Student: The target is ceramide-1-phosphate transfer protein, with this sequence: MDDLESEFNLKVVLVSFKQCLNEKEEVLLEYYLAGWRGLVRFLNSLGTIFSFISKDVVTKLQIMDQLRSGPQQEHYSSLQAMVAYEVGNQLVDLERRSRHPDSGCRTVLRLHRALRWLQLFLEGVRTSPEDARTSVLCTDSYNASLATYHPWIIRRAVTVAFCALPTRKVFLESMNVGSSEQAVEMLNEALPFIERVYNISQKLYAEHALLDLP

The starting minibinder is: MTLEEAKAILERIEQYIDDIIYKMIRYDEEGDDERIERLEELKFELEAAFKEYREARAELEELERRQ

Computed backbone of the complex, before any changes:
């Protein structure tokens, strides 16, 4: 582990999600979770008021690390293998989370929902004009995705916090890949891979009736 | 008040707001019957914190404008 790499670097996200799909279009959890660790560092760079997001993600990453290093690790190489194993062994409870609160399926579902929000937010930043308001882009993407899973009291709290986001220029510079133009170019490369990972995961979860796990 | 002191106050309020929102998310994810009551209690605390945030933010912006 290299502490000099604790700062966010968008290239890490790109490389991880680019390697995330094998030739069979299976989602490799090693690279999926590495991509998420890169996104956590990004979220941490946005300021103290946003750390609630990264803290929530880190908790889920720790659950996945435990599963992937435990006695059943051979079943957690890919999302597809995990789903087959956990569904096939009745480790997923569609009606109650108290039996299996830390299943990989449930844990990844929460990451999956957050990934769509981040995908849409970053796409908005990538394509928006220089004077666009990042708070509006973030709120609109949240309302189009993750917000549907939150009660309105949480929606309100979260969207008020988004008002503290920096300007688009400062936001893009926080990606540590050079100029704002270089950040946009790297987003151009990264976002299609994130979208493909999301779409493949969404289809897999839909096929197994896992999209609404409590 | 100095600019540094104003920034420190704002940071403390931001941390407090962040902690409240994190608790709300955790309570919602637990999904028990008491989550609605817990969320309502946090709502009042959060509203007060946002008022303090807006006031601290405005004061910081005033101090920055004087520079």
């Amino acid at each position: 582990m290299d502490d000099l790499e604790s700062e966010f670097n968008l290239k890490v996200v790109l490389v991880s999600f680019k390697q995330c799909l094998n030739e069979k279009e299976e989602v490799l959890l090693e690279y999926y979770l590495a991509g998420w660790r890169g996104l956590v560092r990004f979220l941490n760079s946005l300021g103290t008021i946003f750390s609630f997001i990264s803290k929530d993600v880190v908790t889920k990453l720790q659950i996945m690390d435990q599963l992937r290093s435990g006695p059943q690790q051979e079943h957690y190489s890919s999302l597809q293998a995990m789903v087959a194993y956990e569904v096939g062994n009745q480790l997923v409870d569609l009606e109650r989370r108290s039996r299996h609160p830390d299943s990989g399926c449930r844990t990844v579902l929460r990451l999956h929902r957050a990934l769509r929000w981040l995908q849409l937010f970053l796409e908005g930043v990538r394509t928006s004009p220089e004077d666009a308001r990042t708070s509006v882009l973030c709120t609109d993407s949240y309302n189009a995705s993750l917000a549907t899973y939150h009660p309105w009291i949480i929606r309100r709290a979260v969207t008020v916090a988004f008002c503290a986001l920096p300007t688009r220029k400062v936001f893009l510079e926080s990606m540590n890949v050079g100029s704002s133009e270089q950040a946009v170019e790297m987003l151009n490369e990264a976002l299609p891979f994130i979208e493909r990972v999301y779409n493949i995961s969404q289809k897999l979860y839909a096929e197994h009736a896992l999209l609404d796990l409590p | 008040m100095t600019l540094e002191e104003a920034k420190a106050i704002l940071e403390r309020i931001e941390q407090y707001i962040d902690d409240i929102i994190y608790k709300m998310i955790r309570y919602d994810e637990e999904g028990d019957d008491e989550r609605i009551e817990r969320l309502e209690e946090l709502k009042f605390e959060l509203e007060a914190a946002f008022k303090e945030y807006r006031e601290a933010r405005a004061e910081l912006e005033e101090l920055e404008r004087r520079q």

Tutor: Every structure and binding outcome here is a computed prediction, with no assay behind it.

Student: What does D18I, in the binder's first helix, do to binding?

Tutor: Predicted binding suffers greatly, and no reliable pose emerges. Asp18 hydrogen-bonds to the target's Ser51 and the backbone of Ser51 and Phe52, and pairs with its Lys55. Isoleucine can do none of that, and its branched bulk probably fits poorly so near the backbone.

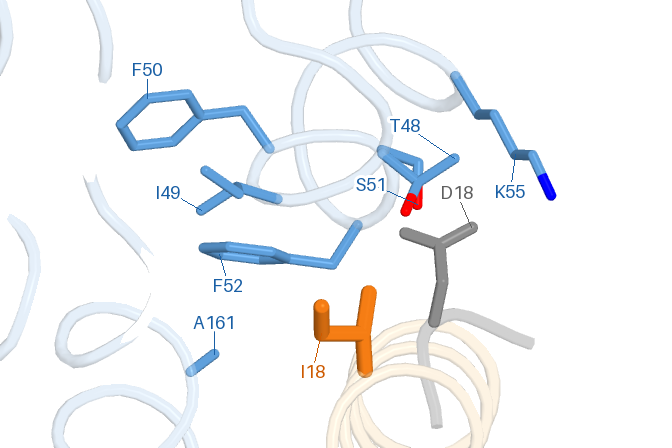
D18I beside target Ser51, Phe52 and Lys55, with the old side chain gray, the new one orange and target residues blue. Throughout, dashed lines are the polar contacts of just the one model drawn; only those that persist from model to model count as bonds in the text.

Student: Which way does binding move with I25V/D32E/F50L?

Tutor: Sharply downward in the prediction, with no dependable pose. In the starting binder, Ile25 rests on target Phe52, Phe50 on target Ala157 and Val160, and the loop residue Asp32 only grazes target Arg97. Shrinking two hydrophobic contacts may be the cost, but the substitutions cannot be judged separately.

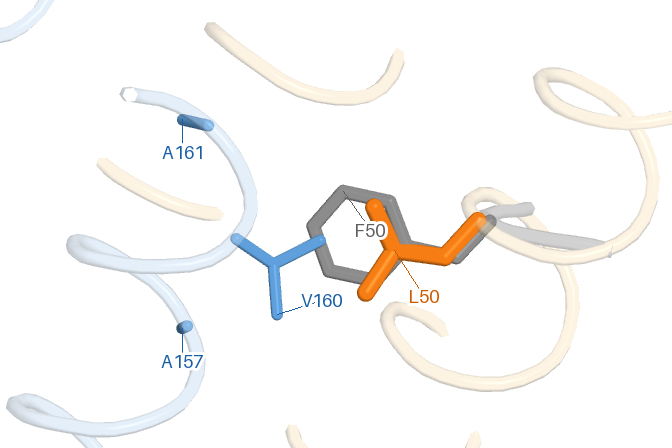
F50L, overlaid on the earlier pose, near target Ala157, Val160 and Ala161.

Student: Is binding preserved with E14F, in the first helix?

Tutor: Yes, essentially preserved in the model. Glu14 lies against the target's Thr48 and Ile49, and phenylalanine keeps both while reaching Ala161 and Ala164. The extra contact brings no clear gain, so we keep the starting design.

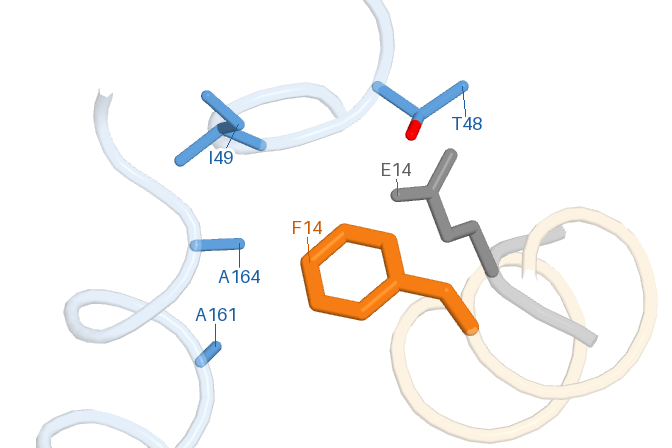
E14F with target Thr48, Ile49, Ala161 and Ala164.

Student: Does the neighbouring Q15T mutant hold on as well as before?

Tutor: Just as well, it is predicted. Gln15 leans on target Thr48, whereas the shorter threonine hardly reaches it, and binder Glu11 loses its hydrogen bond to Thr48. Those contacts seem dispensable here, but the substitution is not adopted.

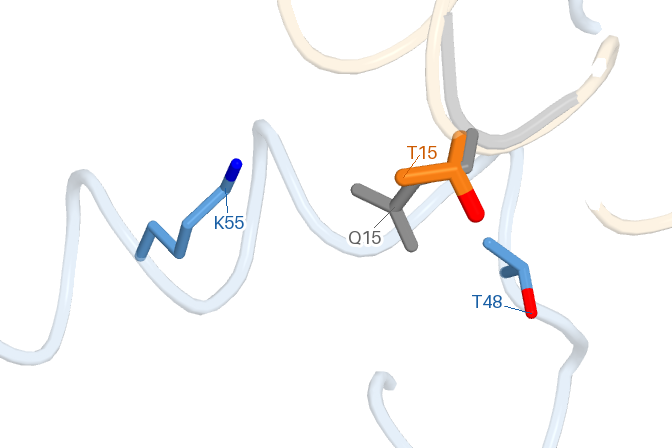
Q15T near target Thr48 and Lys55.

Student: What is the effect of E29K, at the end of that helix?

Tutor: Computed binding suffers badly, leaving no trustworthy pose. Glu29 forms salt bridges with the target's Lys60 and Arg110, and backbone hydrogen bonds with its Arg97 and Arg106. Although target Asp56 is close, the surroundings are mostly positive, so lysine is probably repelled.

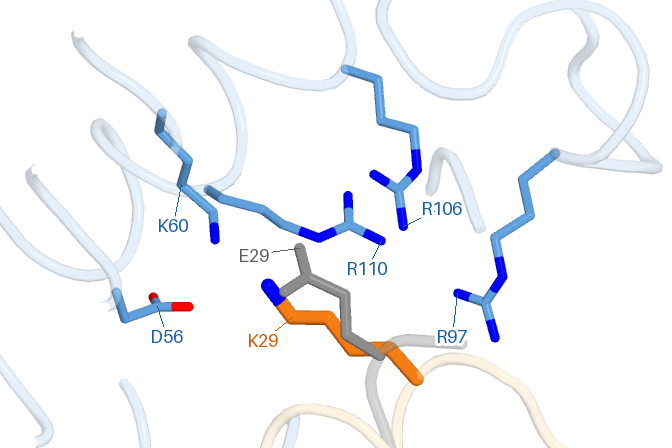
E29K, overlaid on the earlier pose, among target Asp56, Lys60, Arg97, Arg106 and Arg110.

Student: In which direction does K43F, in the second helix, take binding?

Tutor: Upward, by prediction. Lys43 contacts target Ile153, and phenylalanine covers both Ile153 and Arg156. A ring plausibly suits this greasy surface and avoids putting a positive charge beside arginine. Binder Arg57 also gains a hydrogen bond to the backbone of target Cys163, while binder Glu29 loses its bond to target Arg106. This becomes the running best.

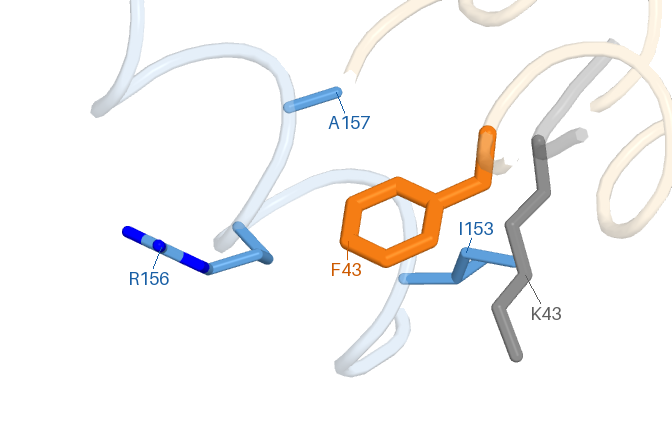
K43F with target Ile153, Arg156 and Ala157.

Student: Does binding survive D18F/M24N/F50V on that design?

Tutor: No, predicted binding is greatly reduced, with no credible pose. The binder gives up Asp18's polar bonds for a bulky ring, turns Met24 polar where it meets target Ile153, Ile154 and Ala157, and shortens Phe50 against target Val160 and Cys163. Any of these could contribute.

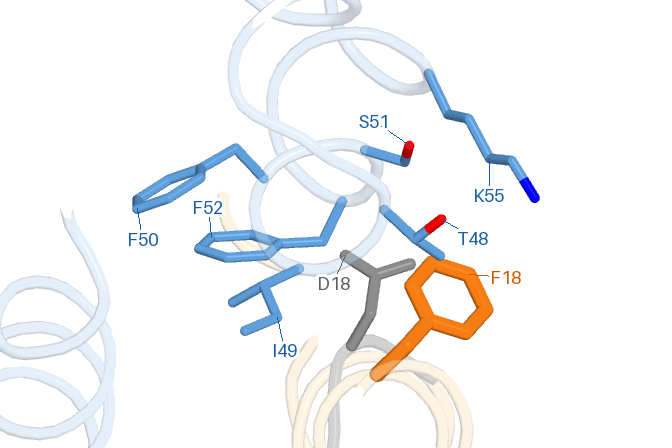
D18F beside target Ile49, Ser51, Phe52 and Lys55.

Student: With I21Q, midway along the first helix, is the hold as good?

Tutor: No, the modelled hold is much weaker. Ile21 sits against the target's Phe52 and Ala157, while glutamine keeps only Phe52. The pose shifts, and binder Glu14 and Ile17 leave target Ile49 for Thr48. A polar amide appears ill suited to this hydrophobic spot.

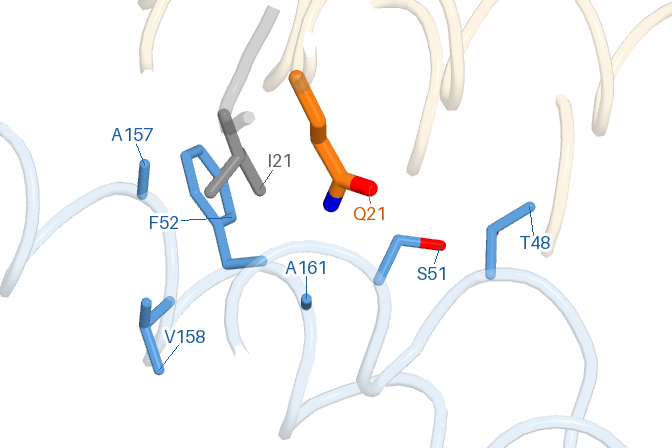
I21Q near target Phe52, Ala157 and Val158.

Student: How does D18L affect binding?

Tutor: It is predicted to suffer severely. Leucine touches target Thr48, Ile49 and Phe52 but loses aspartate's backbone hydrogen bonds and salt bridge, and binder Glu14 and Ile17 come away from Ile49. As with isoleucine, a large greasy side chain seems to sit badly here.

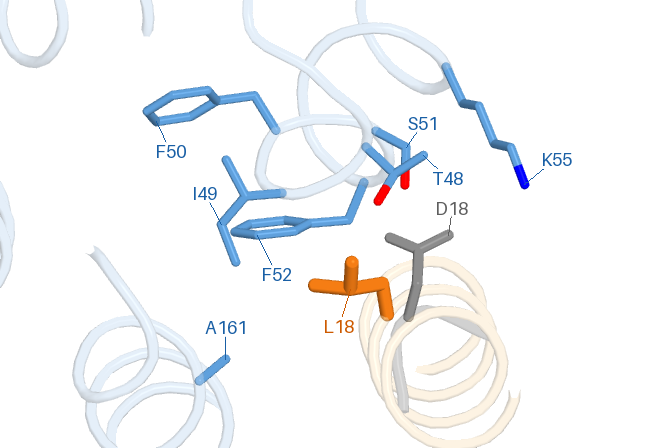
D18L beside target Thr48, Ile49, Phe52 and Lys55.

Student: Does R57K, in the second helix, move binding either way?

Tutor: There is no clear predicted change. Arg57's hydrogen bond to the backbone of target Cys163 disappears, and lysine finds no lasting partner, so that bond probably matters little. The running best stands.

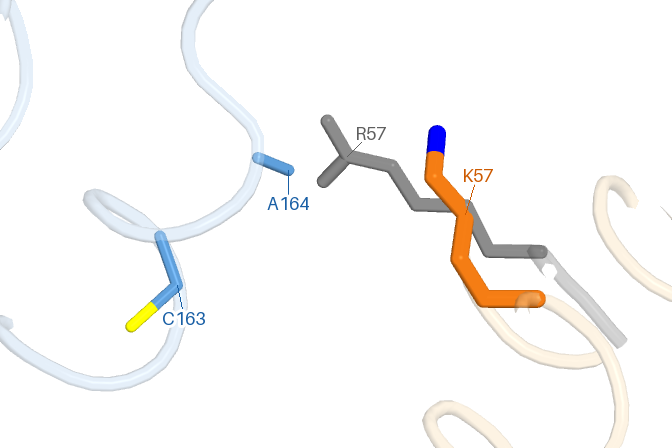
R57K near target Cys163 and Ala164.

Student: Is binding maintained with L39M, earlier in that helix?

Tutor: Yes, it is expected to stay about level. Leu39 touches target Ile153, and methionine adds Ile154. Binder Glu40 and Phe43 gain contacts too, yet nothing clearly improves, so leucine stays.

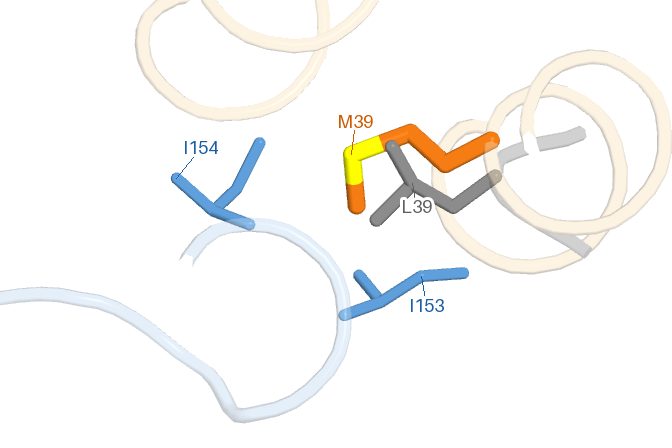
L39M with target Ile153 and Ile154.

Student: Does E11S/Q15S/D19F, all in the first helix, hold on as well?

Tutor: No, far less well in the prediction. The serines have little or no contact with target Thr48, which Gln15 leaned on and Glu11 brushed. Phenylalanine replaces Asp19's salt bridge to target Lys55 with no stable contact. Since Q15T is tolerated, the lost charge pair is a suspect, but nothing isolates it.

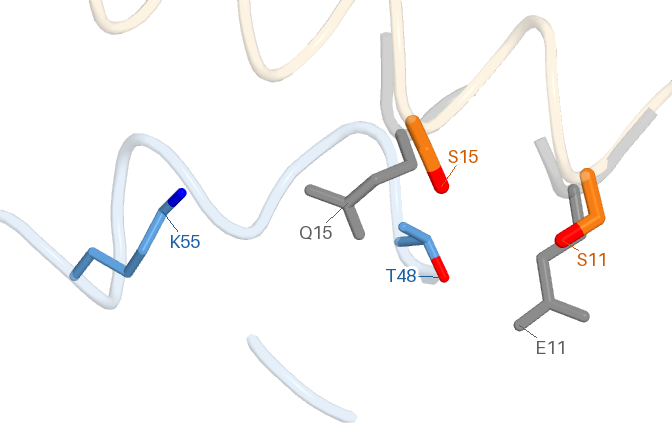
Q15S and E11S near target Thr48 and Lys55.

Student: What does L39I do to binding?

Tutor: Predicted binding improves, making this the running best. Isoleucine touches target Ile153 just as leucine does, and binder Arg57 loses its bond to target Cys163. The contacts do not explain the gain.

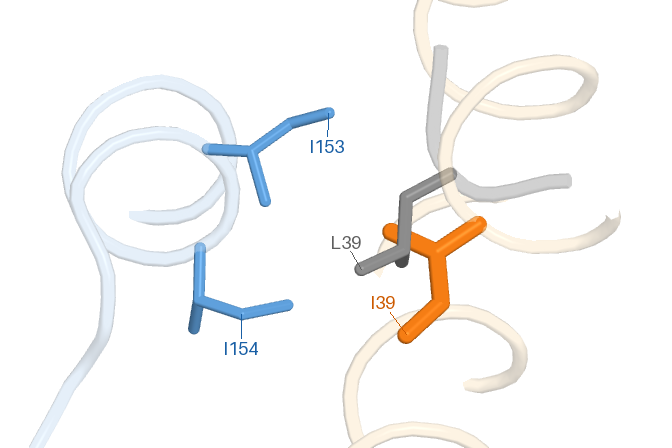
L39I with target Ile153 and Ile154.

Student: Which way does D28F, late in the first helix, send binding?

Tutor: Steeply downward in the model, with no convincing pose. Asp28 nestles against the target's Pro151 and Ile154. These are hydrophobic, but a ring may be hard to accommodate with the neighbouring binder residues as they are.

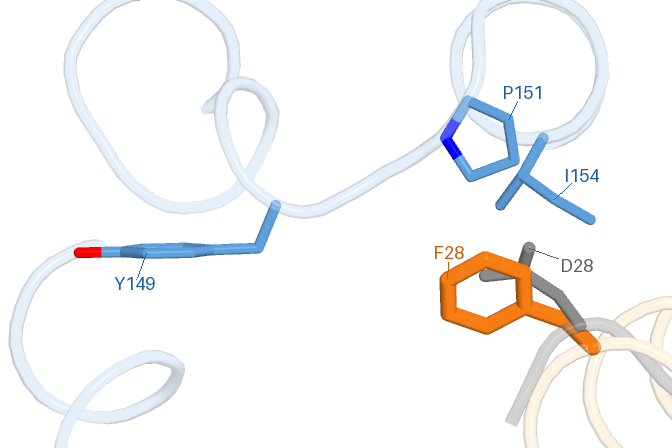
D28F near target Tyr149, Pro151 and Ile154.

Student: Is binding preserved with Y22F/I25L/D28F?

Tutor: No, predicted binding is reduced, though less than with D28F alone. Binder Phe22 keeps tyrosine's contacts with target Phe52 and Lys55, Leu25 stays on Phe52, and Phe28 reaches target His150 as well as Pro151 and Ile154. The companion substitutions may help accommodate the ring, but binder Asp19 loses its salt bridge to Lys55. We keep the running best.

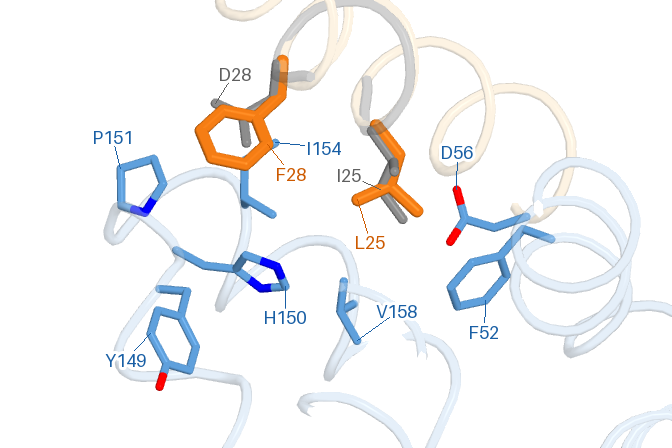
D28F and I25L with target Phe52, His150, Pro151 and Ile154.

Student: Does D18A/I21L/F50W hold on as well as the running best?

Tutor: Yes, and even better, as computed, so it takes over. Binder Ala18 abandons aspartate's polar bonds and touches only target Ile49. Leu21 keeps target Phe52 and Ala157 but lets go of Val158. Trp50 spans target Ile49, Val160 and Ala161, where phenylalanine met Val160 and Cys163. Binder Tyr22 also gains a hydrogen bond to target Thr59.

No substitution can take sole credit. Still, Asp18's bonds are evidently dispensable in this combination, suggesting that bulk is part of the trouble with the other replacements there.

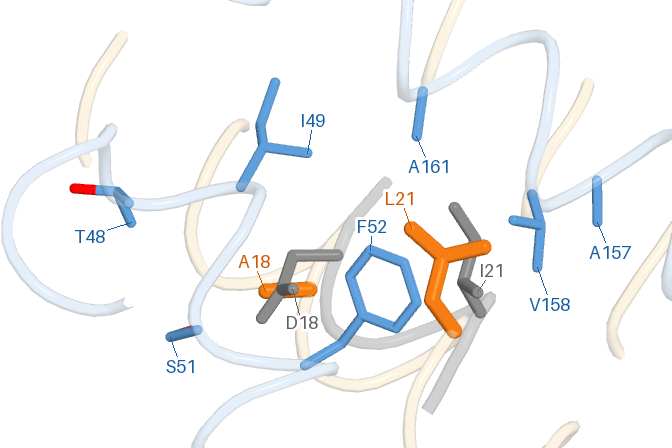
D18A and I21L with target Ile49, Ser51, Phe52 and Ala157.

Student: Which design is best overall?

Tutor: That one, carrying D18A/I21L/L39I/K43F/F50W. It is predicted to bind far better than the start, with a confidently modelled interface: MTLEEAKAILERIEQYIADILYKMIRYDEEGDDERIERIEELFFELEAAWKEYREARAELEELERRQ

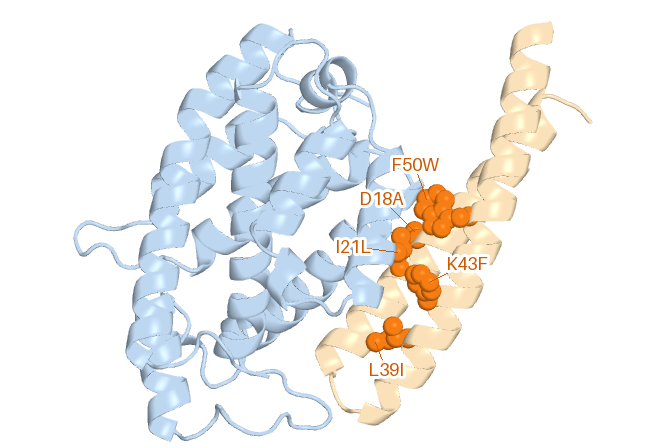
The final complex, with the target pale blue, the binder pale orange and side chains that differ from the start as orange spheres.

Student: So what does this target want from a binder?

Tutor: The predictions favor hydrophobic cover over the target's Ile49, Phe52 and the stretch from Ile153 to Ala161. On the binder, that means an aliphatic residue at 21, isoleucine at 39 and an aromatic ring at 43. The best design also uses Tyr22, Met24 and a large ring at 50, though none is tested alone. Glutamate at 29 is favored against the target's basic patch, and aspartate or, in the final combination, alanine at 18. Binder positions 14, 15 and 57 tolerate the single substitutions tried.

The predictions disfavor bulky hydrophobic residues at 18, a polar amide at 21, phenylalanine at 28 and positive charge at 29. Less certainly, they discourage shrinking position 50 or removing the acid at 19.